Residue by residue at a PurS interface: how a designed minibinder meets its target

The most distinctive residue of this site is a phenylalanine in a loop of the target, a greasy aromatic ring with acidic residues on both sides of it in the sequence. A binder here has to give that ring nonpolar company while also answering the charges around it. The target is the PurS subunit of phosphoribosylformylglycinamidine synthase from Candidatus Bathyarchaeota archaeon, an enzyme of purine biosynthesis. The binder is a minibinder of 84 residues. All structures and outcomes below are computed, not measured: they are what a structure prediction model expects, and real binding may differ.

Target sequence: MSKVWSICVSYRDEEFDPLGRRTAWEIQDMGISGVGGVKTVQVFQLVGRLDEGEVRMLCEELLHDPIIQQYSYIEGIDASPLFKASNTWSVEVKLKPGVFDSLAESVFKGAEVIGIHSIERVETYMVYLVRGNLSYEKVELLCRRCLANPIIHNYKIHPPLNSNG

Starting binder sequence: SMNQGLFNDLTDAMEGMQYSLKRAKTLAEAEHLLSVVKKARGHVKERLKQVAKDPFWFAKLKKLQKQLNELHKKIEAKVKELGS

Predicted starting complex, target first:
């Protein structure tokens, strides 16, 4: 029976996350205060007859560079619980239906090169973890101005866990 | 490629540190840059071991290593300046 796996790849340190750093600079250029930093998480969603060993092999051999990146994964389509934290907004940015996902295609082909043929479908999306004391309205503004291109993306906003600081 | 990805990421981090170094006003800021450049140098050293038999990537990463070593010295000088 086919399973769904969500694999999350991120940088261990914000300083080595180029998209996160560029995004943080763009937010400051907009004059929006209250953002302490931005991290990005690359999510790979795999559908297929994959076991955990094959998922780990994909992570280790194809999807992350252990020198500066880390990974985690779950069985299931909803990775959002992995990003819930106090003082952190989580924004999922996904391609609209019909937009070609070239990274997904590269992952599919790369998996075949390393001997994994059980993947039926790959989808990818980006998660922006925006640390700071922000209103929902400010985060919506960030999505429309910085995090997403409305021509090709949809986005979904997850607020921080209750304040527990 | 994974080598190209790491090279690009560390080059971007180096450029960011150079920008921040020009604007560093406090000892804490300079010490933060020191910690980051040390991590970046460690990452290059680790990948150099893995590409020892790849002349293209070895040469390319040795150049980056030289640049990071030079940046490290500049950051150390800033730490001394702000700590006096």
């Amino acid at each position: 029976m086919s399973k769904v796996w969500s694999i999350c790849v991120s940088y261990r340190d914000e300083e080595f996350d180029p998209l996160g750093r560029r995004t943080a600079w763009e937010i400051q250029d907009m004059g929006i205060s209250g953002v302490g930093g931005v991290k990005t998480v690359q999510v790979f969603q795999l559908v297929g007859r994959l076991d955990e060993g094959e998922v780990r092999m994909l992570c280790e051999e194809l999807l992350h560079d252990p020198i500066i990146q880390q990974y985690s994964y779950i069985e299931g389509i909803d990775a959002s619980p992995l990003f819930k934290a106090s003082n952190t907004w989580s924004v999922e940015v996904k391609l609209k239906p019909g937009v070609f996902d070239s990274l997904a295609e590269s992952v599919f082909k790369g998996a075949e090169v390393i001997g994994i043929h059980s993947i039926e479908r790959v989808e990818t999306y980006m998660v922006y973890l925006v640390r700071g004391n922000l209103s929902y309205e400010k985060v919506e503004l960030l999505c429309r101005r910085c995090l997403a291109n409305p021509i090709i993306h949809n986005y979904k906003i997850h607020p921080p866990l209750n304040s527990n600081g | 490629s994974m080598n190209q990805g790491l090279f690009n990421d560390l080059t971007d981090a180096m450029e960011g540190m150079q920008y921040s170094l020009k604007r560093a006003k406090t000892l804490a800021e300079a010490e933060h840059l020191l910690s980051v450049v040390k991590k970046a140098r460690g990452h290059v050293k680790e990948r150099l071991k893995q590409v020892a038999k790849d002349p293209f990537w070895f040469a390319k990463l040795k150049k980056l290593q030289k640049q990071l070593n030079e940046l490290h010295k500049k950051i150390e000088a800033k730490v001394k300046e702000l700590g006096s």

The phenylalanine is target residue F16. Near it the site offers acids (D13, E15, D65), arginines (R21, R22) and nonpolar or aromatic surface (Y11, P18, W25, I67, I68). The binder meets it with two helices. On helix 1, L6 packs against I67 and I68, D9 hydrogen-bonds to Y11, L10 and A13 pack on F16, and D12 pairs with R21. On helix 2, H32 hydrogen-bonds to E15, V36 and A40 pack on F16, K39 pairs with D13, H43 reaches F16, I67 and I68, and R47 pairs with D65. This starting binder is the first reference, and each candidate is compared with the best design so far.

The first candidate carries D12F+E46Q. On helix 1, D12 packs on P18, forms a salt bridge with R21 and makes a backbone hydrogen bond to the same arginine. On helix 2, E46 packs on I67. Predicted affinity is much higher, and this candidate becomes the reference. F12 gives up the pairing with R21 and packs on P18, R22 and W25, while Q46 stays on I67. A likely reason is that an aromatic ring suits the proline and tryptophan better than a charged group does, though the two mutations are not separated.

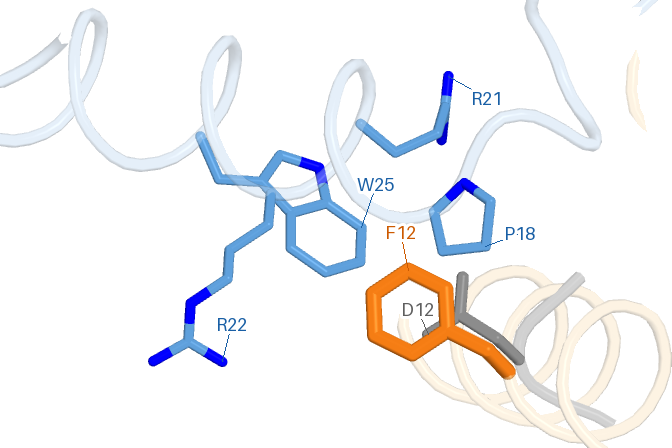
D12F on the binder, with target residues P18, R21, R22 and W25. These views use one predicted model apiece and draw its polar contacts as dashes; a bond that most other predictions lack is treated as absent in the text.

The next candidate is M2L+Q50E. M2, near the start of helix 1, packs on D65 of the target, and Q50 on helix 2 makes only marginal contact with I67. The pair is expected to reduce affinity, so the reference is kept. Both new residues hold the same contacts as the old ones, so the contacts do not explain the loss.

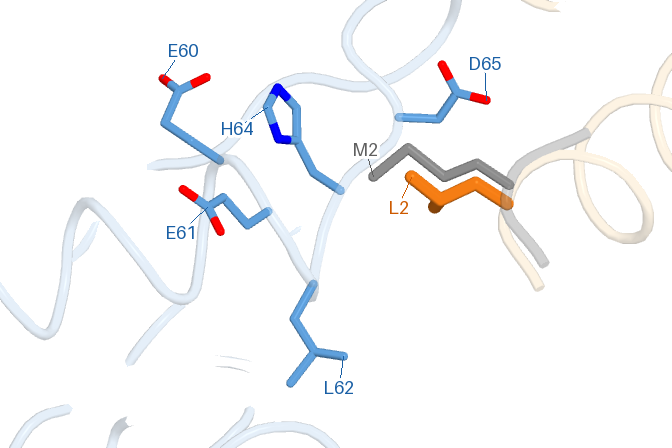
M2L on the binder, with target residues E60, E61, L62, H64 and D65.

V36A is tested alone. V36 sits on helix 2 and packs on E15 and F16. This candidate is expected to be a weaker binder than the reference, which stays in place. A36 only grazes the two residues that valine covered, and H32 loses its packing on E15, even though K39 gains a salt bridge with that acid. The simplest inference is size: alanine is too small to fill the space beside F16.

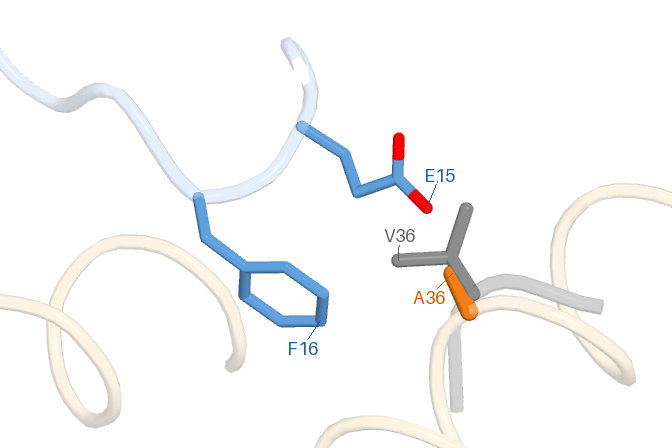
V36A on the binder, with target residues E15 and F16.

Four mutations come together in the next candidate, F12L+V36Y+K39H+H43I. In the reference, F12 packs on P18, R22 and W25; V36 on E15 and F16; K39 pairs with D13 and packs on F16; and H43 packs on F16, I67 and I68. Predicted affinity is much lower, and the reference does not change. L12 no longer reaches W25, H39 keeps a hydrogen bond to D13 but not the salt bridge, and I43 loses I67. Y36 does gain R21 and W25, and M2 gains P66, yet L6 loses I67 and D9 loses P18. The lost charge pairing with D13 may contribute, but no single mutation can be blamed.

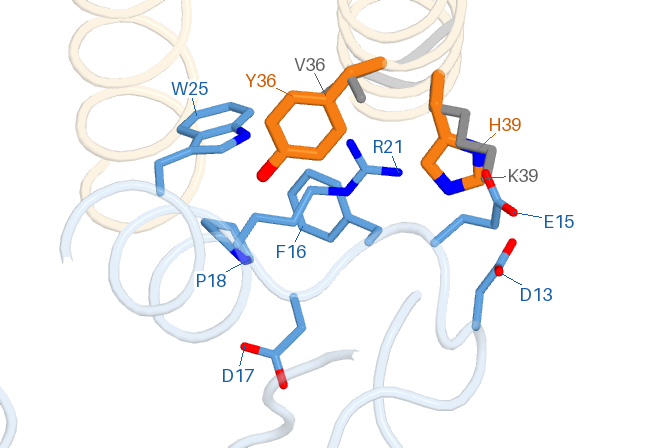
V36Y and K39H on the binder, the old binder laid onto the new pose, with target residues D13, E15, F16, D17, P18, R21 and W25.

L6A+D9T changes two neighbors on the same face of helix 1. L6 packs on I67 and I68, while D9 hydrogen-bonds to Y11 and packs on Y11 and P18. Together they are expected to reduce affinity sharply, and the reference carries on unchanged. The model does not settle on a reliable placement for this candidate, so its new contacts cannot be read. One inference is that alanine offers too little nonpolar surface for the two isoleucines, but the threonine may matter as much.

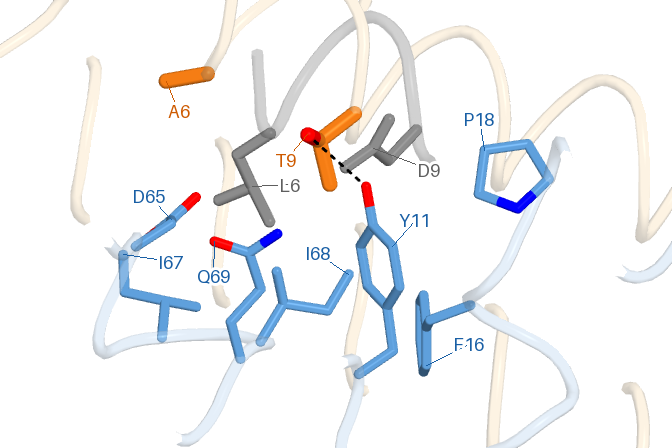
L6A and D9T on the binder, with target residues Y11, F16, P18, D65, I67, I68 and Q69.

At the same helix 1 position, L6F replaces the leucine that packs on I67 and I68 with a larger, aromatic residue, and nothing else changes. This is expected to enhance affinity, and the candidate becomes the new reference. F6 packs on the same two isoleucines. Its larger nonpolar surface probably covers them more fully.

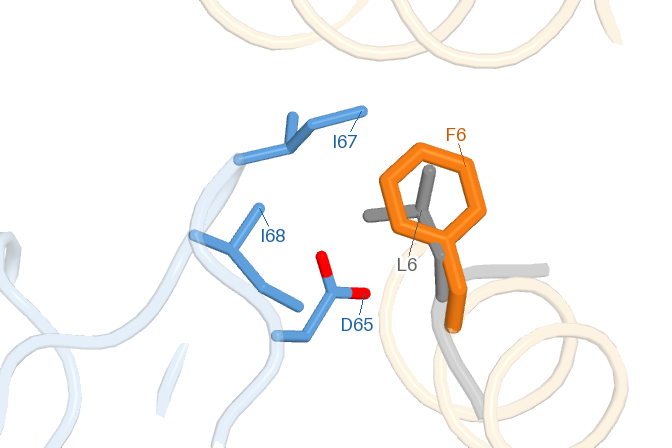
L6F on the binder, with target residues D65, I67 and I68.

S84A alters the binder's last residue, which lies in a loop and has no steady contact with the target. Predicted affinity is essentially unchanged, so the reference stays. A84 makes no steady contact either, which fits a position outside the interface.

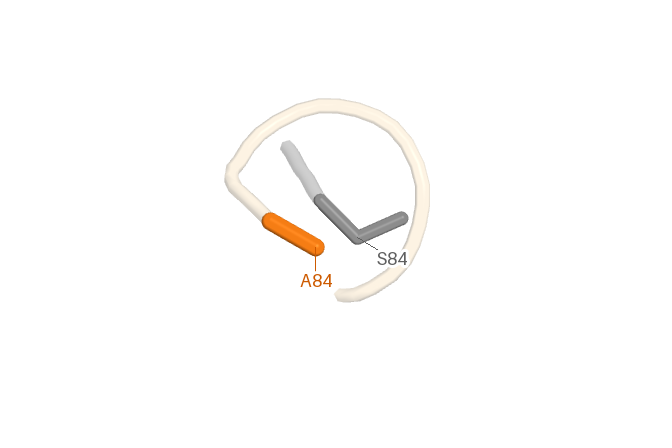
S84A on the binder, with no target residue close enough to be drawn.

M2I+A40I+Q46G+R47H spreads over both helices. M2 packs on D65, A40 on F16 and Q46 on I67, while R47 forms a salt bridge with D65 and also packs on I67. The candidate is expected to be a far weaker binder, and the reference holds. With no dependable placement of the binder, there are no new contacts to interpret. Losing the full positive charge that faces D65 is a plausible factor, but the four mutations cannot be told apart.

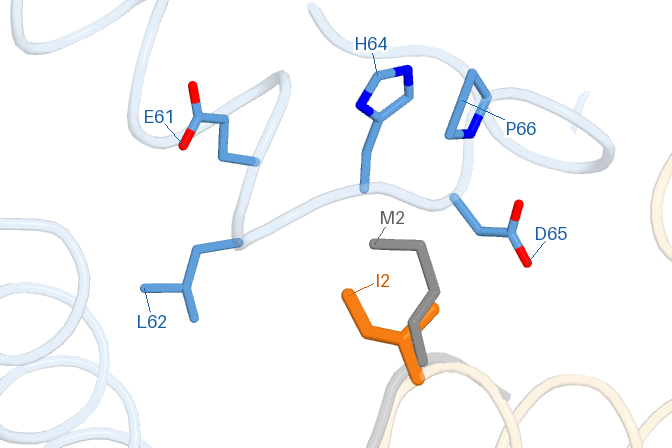
M2I on the binder, laid onto the earlier design's pose, with target residues E61, L62, H64, D65 and P66.

K38E reverses a charge on helix 2, at a residue with no steady target contact. The predicted affinity barely moves, and the reference remains. E38 also stays clear of the target. H32 loses its packing on E15, apparently at little cost.

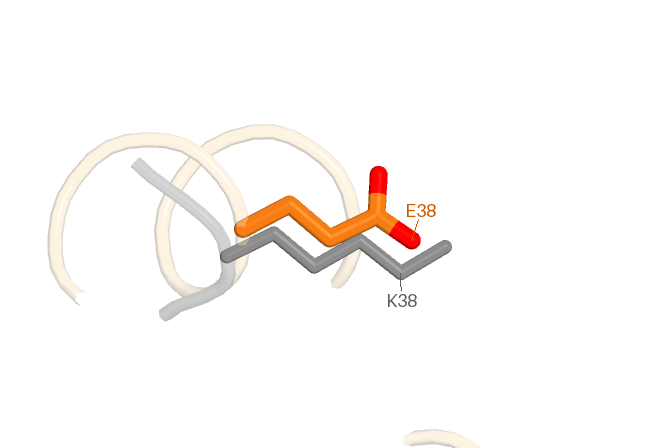
K38E on the binder, with no target residue close enough to be drawn.

D9E+F12Y makes two conservative-looking changes on helix 1. D9 hydrogen-bonds to Y11 and packs on Y11, P18 and I68; F12 in this reference packs on P18. Predicted affinity is much lower, and the reference is kept. Yet E9 retains every contact of D9, and Y12 keeps P18 and adds R21. The contacts therefore do not account for the drop, and the pair leaves open which mutation causes it.

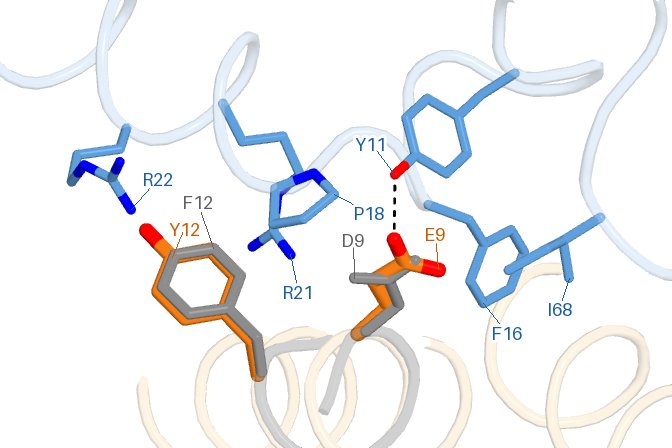
D9E and F12Y on the binder, with target residues Y11, F16, P18, R21, R22 and I68.

M2Y+F12L+A13K+H43M changes three helix 1 residues and one on helix 2. M2 packs on D65, F12 on P18, A13 on F16, and H43 on F16, I67 and I68. A large loss of affinity is expected, and the reference survives. The prediction gives no trustworthy arrangement at the interface. A long, charged lysine may sit badly against F16, but that is only one of four possible causes.

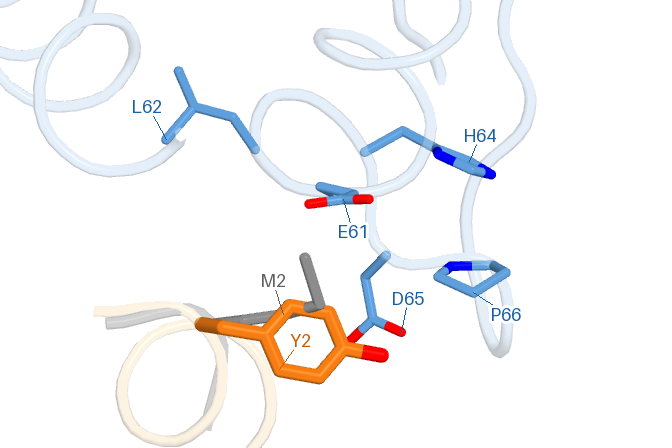
M2Y on the binder, laid onto the earlier design's pose, with target residues E61, L62, H64, D65 and P66.

A13E tests that helix 1 position by itself, replacing the small alanine that packs on F16. It is expected to be a much weaker binder, so the reference stays. E13 still touches F16 and even gains a salt bridge with R21, but the whole pose shifts: F6 loses I67, L10 loses I68 and K39 loses F16. A bulkier, charged side chain is probably a poor fit beside the ring, and one new salt bridge does not make up for it.

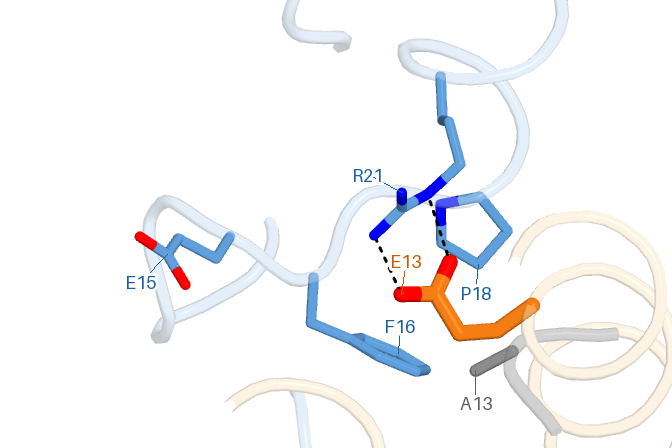
A13E on the binder, with target residues E15, F16, P18 and R21.

G16A+S20D+K38E+S84A combines two helix 1 mutations with two seen before. G16 makes only slight contact with R21, while S20, K38 and S84 have no steady contact. Predicted affinity is higher, and this candidate becomes the reference. A16 now packs on W25, and D20 forms a salt bridge with R21; E38 and A84 remain away from the target. Since K38E and S84A each changed little alone, the gain more likely comes from the added nonpolar contact, the new charge pairing, or both.

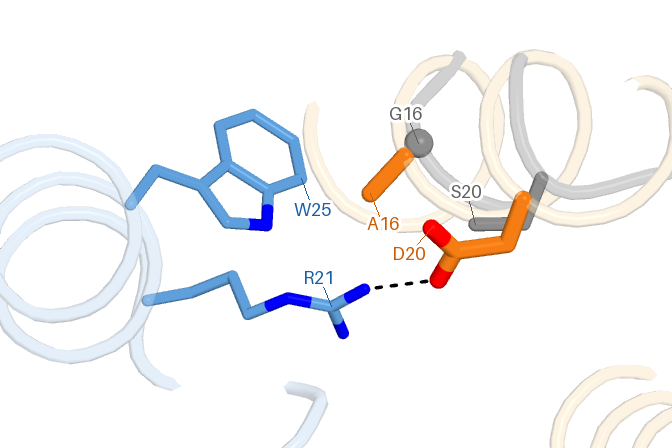
G16A and S20D on the binder, with target residues R21 and W25.

M2R+L10W+H32K+A40L again touches both helices. M2 packs on D65, L10 on F16 and I68, and A40 on F16, while H32 hydrogen-bonds to E15 and packs on it. Predicted affinity falls a long way, leaving the reference as it was. The modelled placement is too uncertain to show what the new side chains do. Larger residues at L10 and A40 may crowd F16, though this cannot be separated from the other changes.

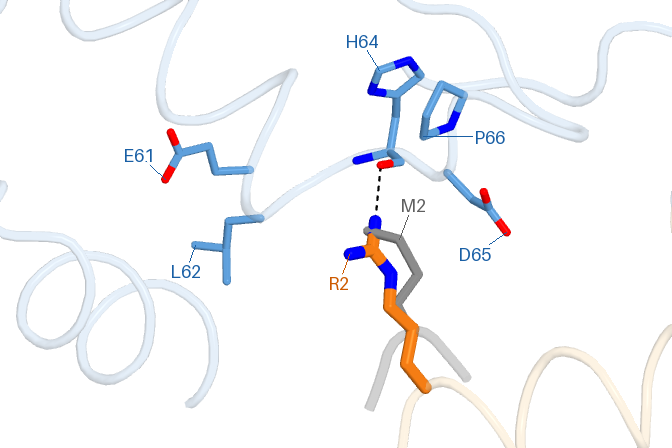
M2R on the binder, with target residues E61, L62, H64, D65 and P66.

M2W+A16K+H43N+Q46L includes the recently gained A16, which packs on W25. M2 packs on D65, H43 on F16, I67 and I68, and Q46 on I67. The combination is expected to reduce affinity greatly, and the reference is retained. Again the model finds no placement it can trust, so the contacts offer no explanation. Swapping a nonpolar alanine for a charged lysine beside W25 is one possible contributor among four.

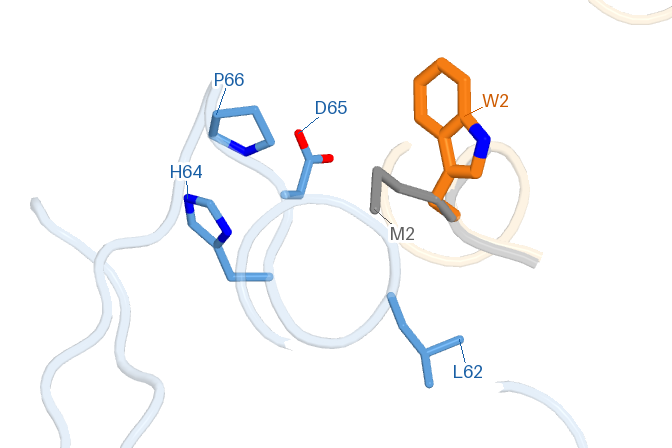
M2W on the binder, laid onto the earlier design's pose, with target residues L62, H64, D65 and P66.

D9E+H43Y pairs a longer acid on helix 1 with an aromatic residue on helix 2. D9 hydrogen-bonds to Y11 and packs on Y11, P18 and I68; H43 packs on F16, I67 and I68. This is expected to be a far weaker binder, and the reference stands. Both residues keep those contacts, and Y43 adds a hydrogen bond to D13. However, E9 now lies close to D65, and repulsion between the two negative charges may be part of the cost.

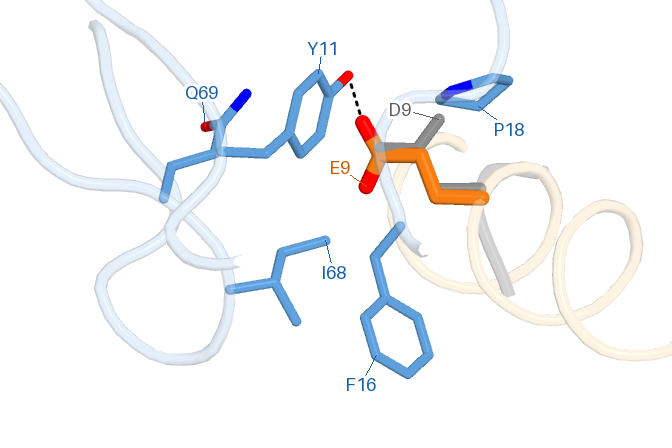
D9E on the binder, with target residues Y11, F16, P18, I68 and Q69.

The overall best is thus the candidate with G16A+S20D+K38E+S84A, built on D12F+E46Q and L6F. Its predicted affinity is much higher than that of the starting binder.

Best binder sequence: SMNQGFFNDLTFAMEAMQYDLKRAKTLAEAEHLLSVVEKARGHVKQRLKQVAKDPFWFAKLKKLQKQLNELHKKIEAKVKELGA

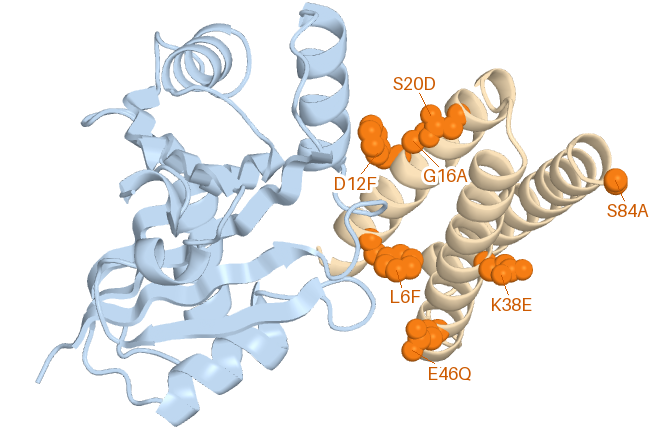
The whole complex, target in pale blue and binder in pale orange, with the side chains that differ from the start as orange spheres.

What the predictions favor is a nonpolar core with charges placed around it. F16 wants close, uncharged neighbors: a small residue at 13, where glutamate alone is costly, and a side chain of at least valine's size at 36, where alanine alone is too small. I67 and I68 favor a large nonpolar residue at 6, with phenylalanine ahead of leucine. P18 and W25 seem to favor phenylalanine at 12, though every test there came with other mutations, and alanine at 16 looks helpful with the same caution. Around this core, opposite charges suit the target: K39 facing D13, R47 facing D65, and probably D20 facing R21. D9 is best left as aspartate, since both candidates with glutamate and the one with threonine fare much worse, always in company. M2 and H43 also look worth keeping, because no candidate that replaces either one improves, but neither was tested alone. Positions 38 and 84 tolerate change. The things to avoid are charge against F16, lost bulk beside it, and extra negative charge near D65. Keeping a contact is not enough on its own, as several candidates keep theirs and are still predicted to bind less well.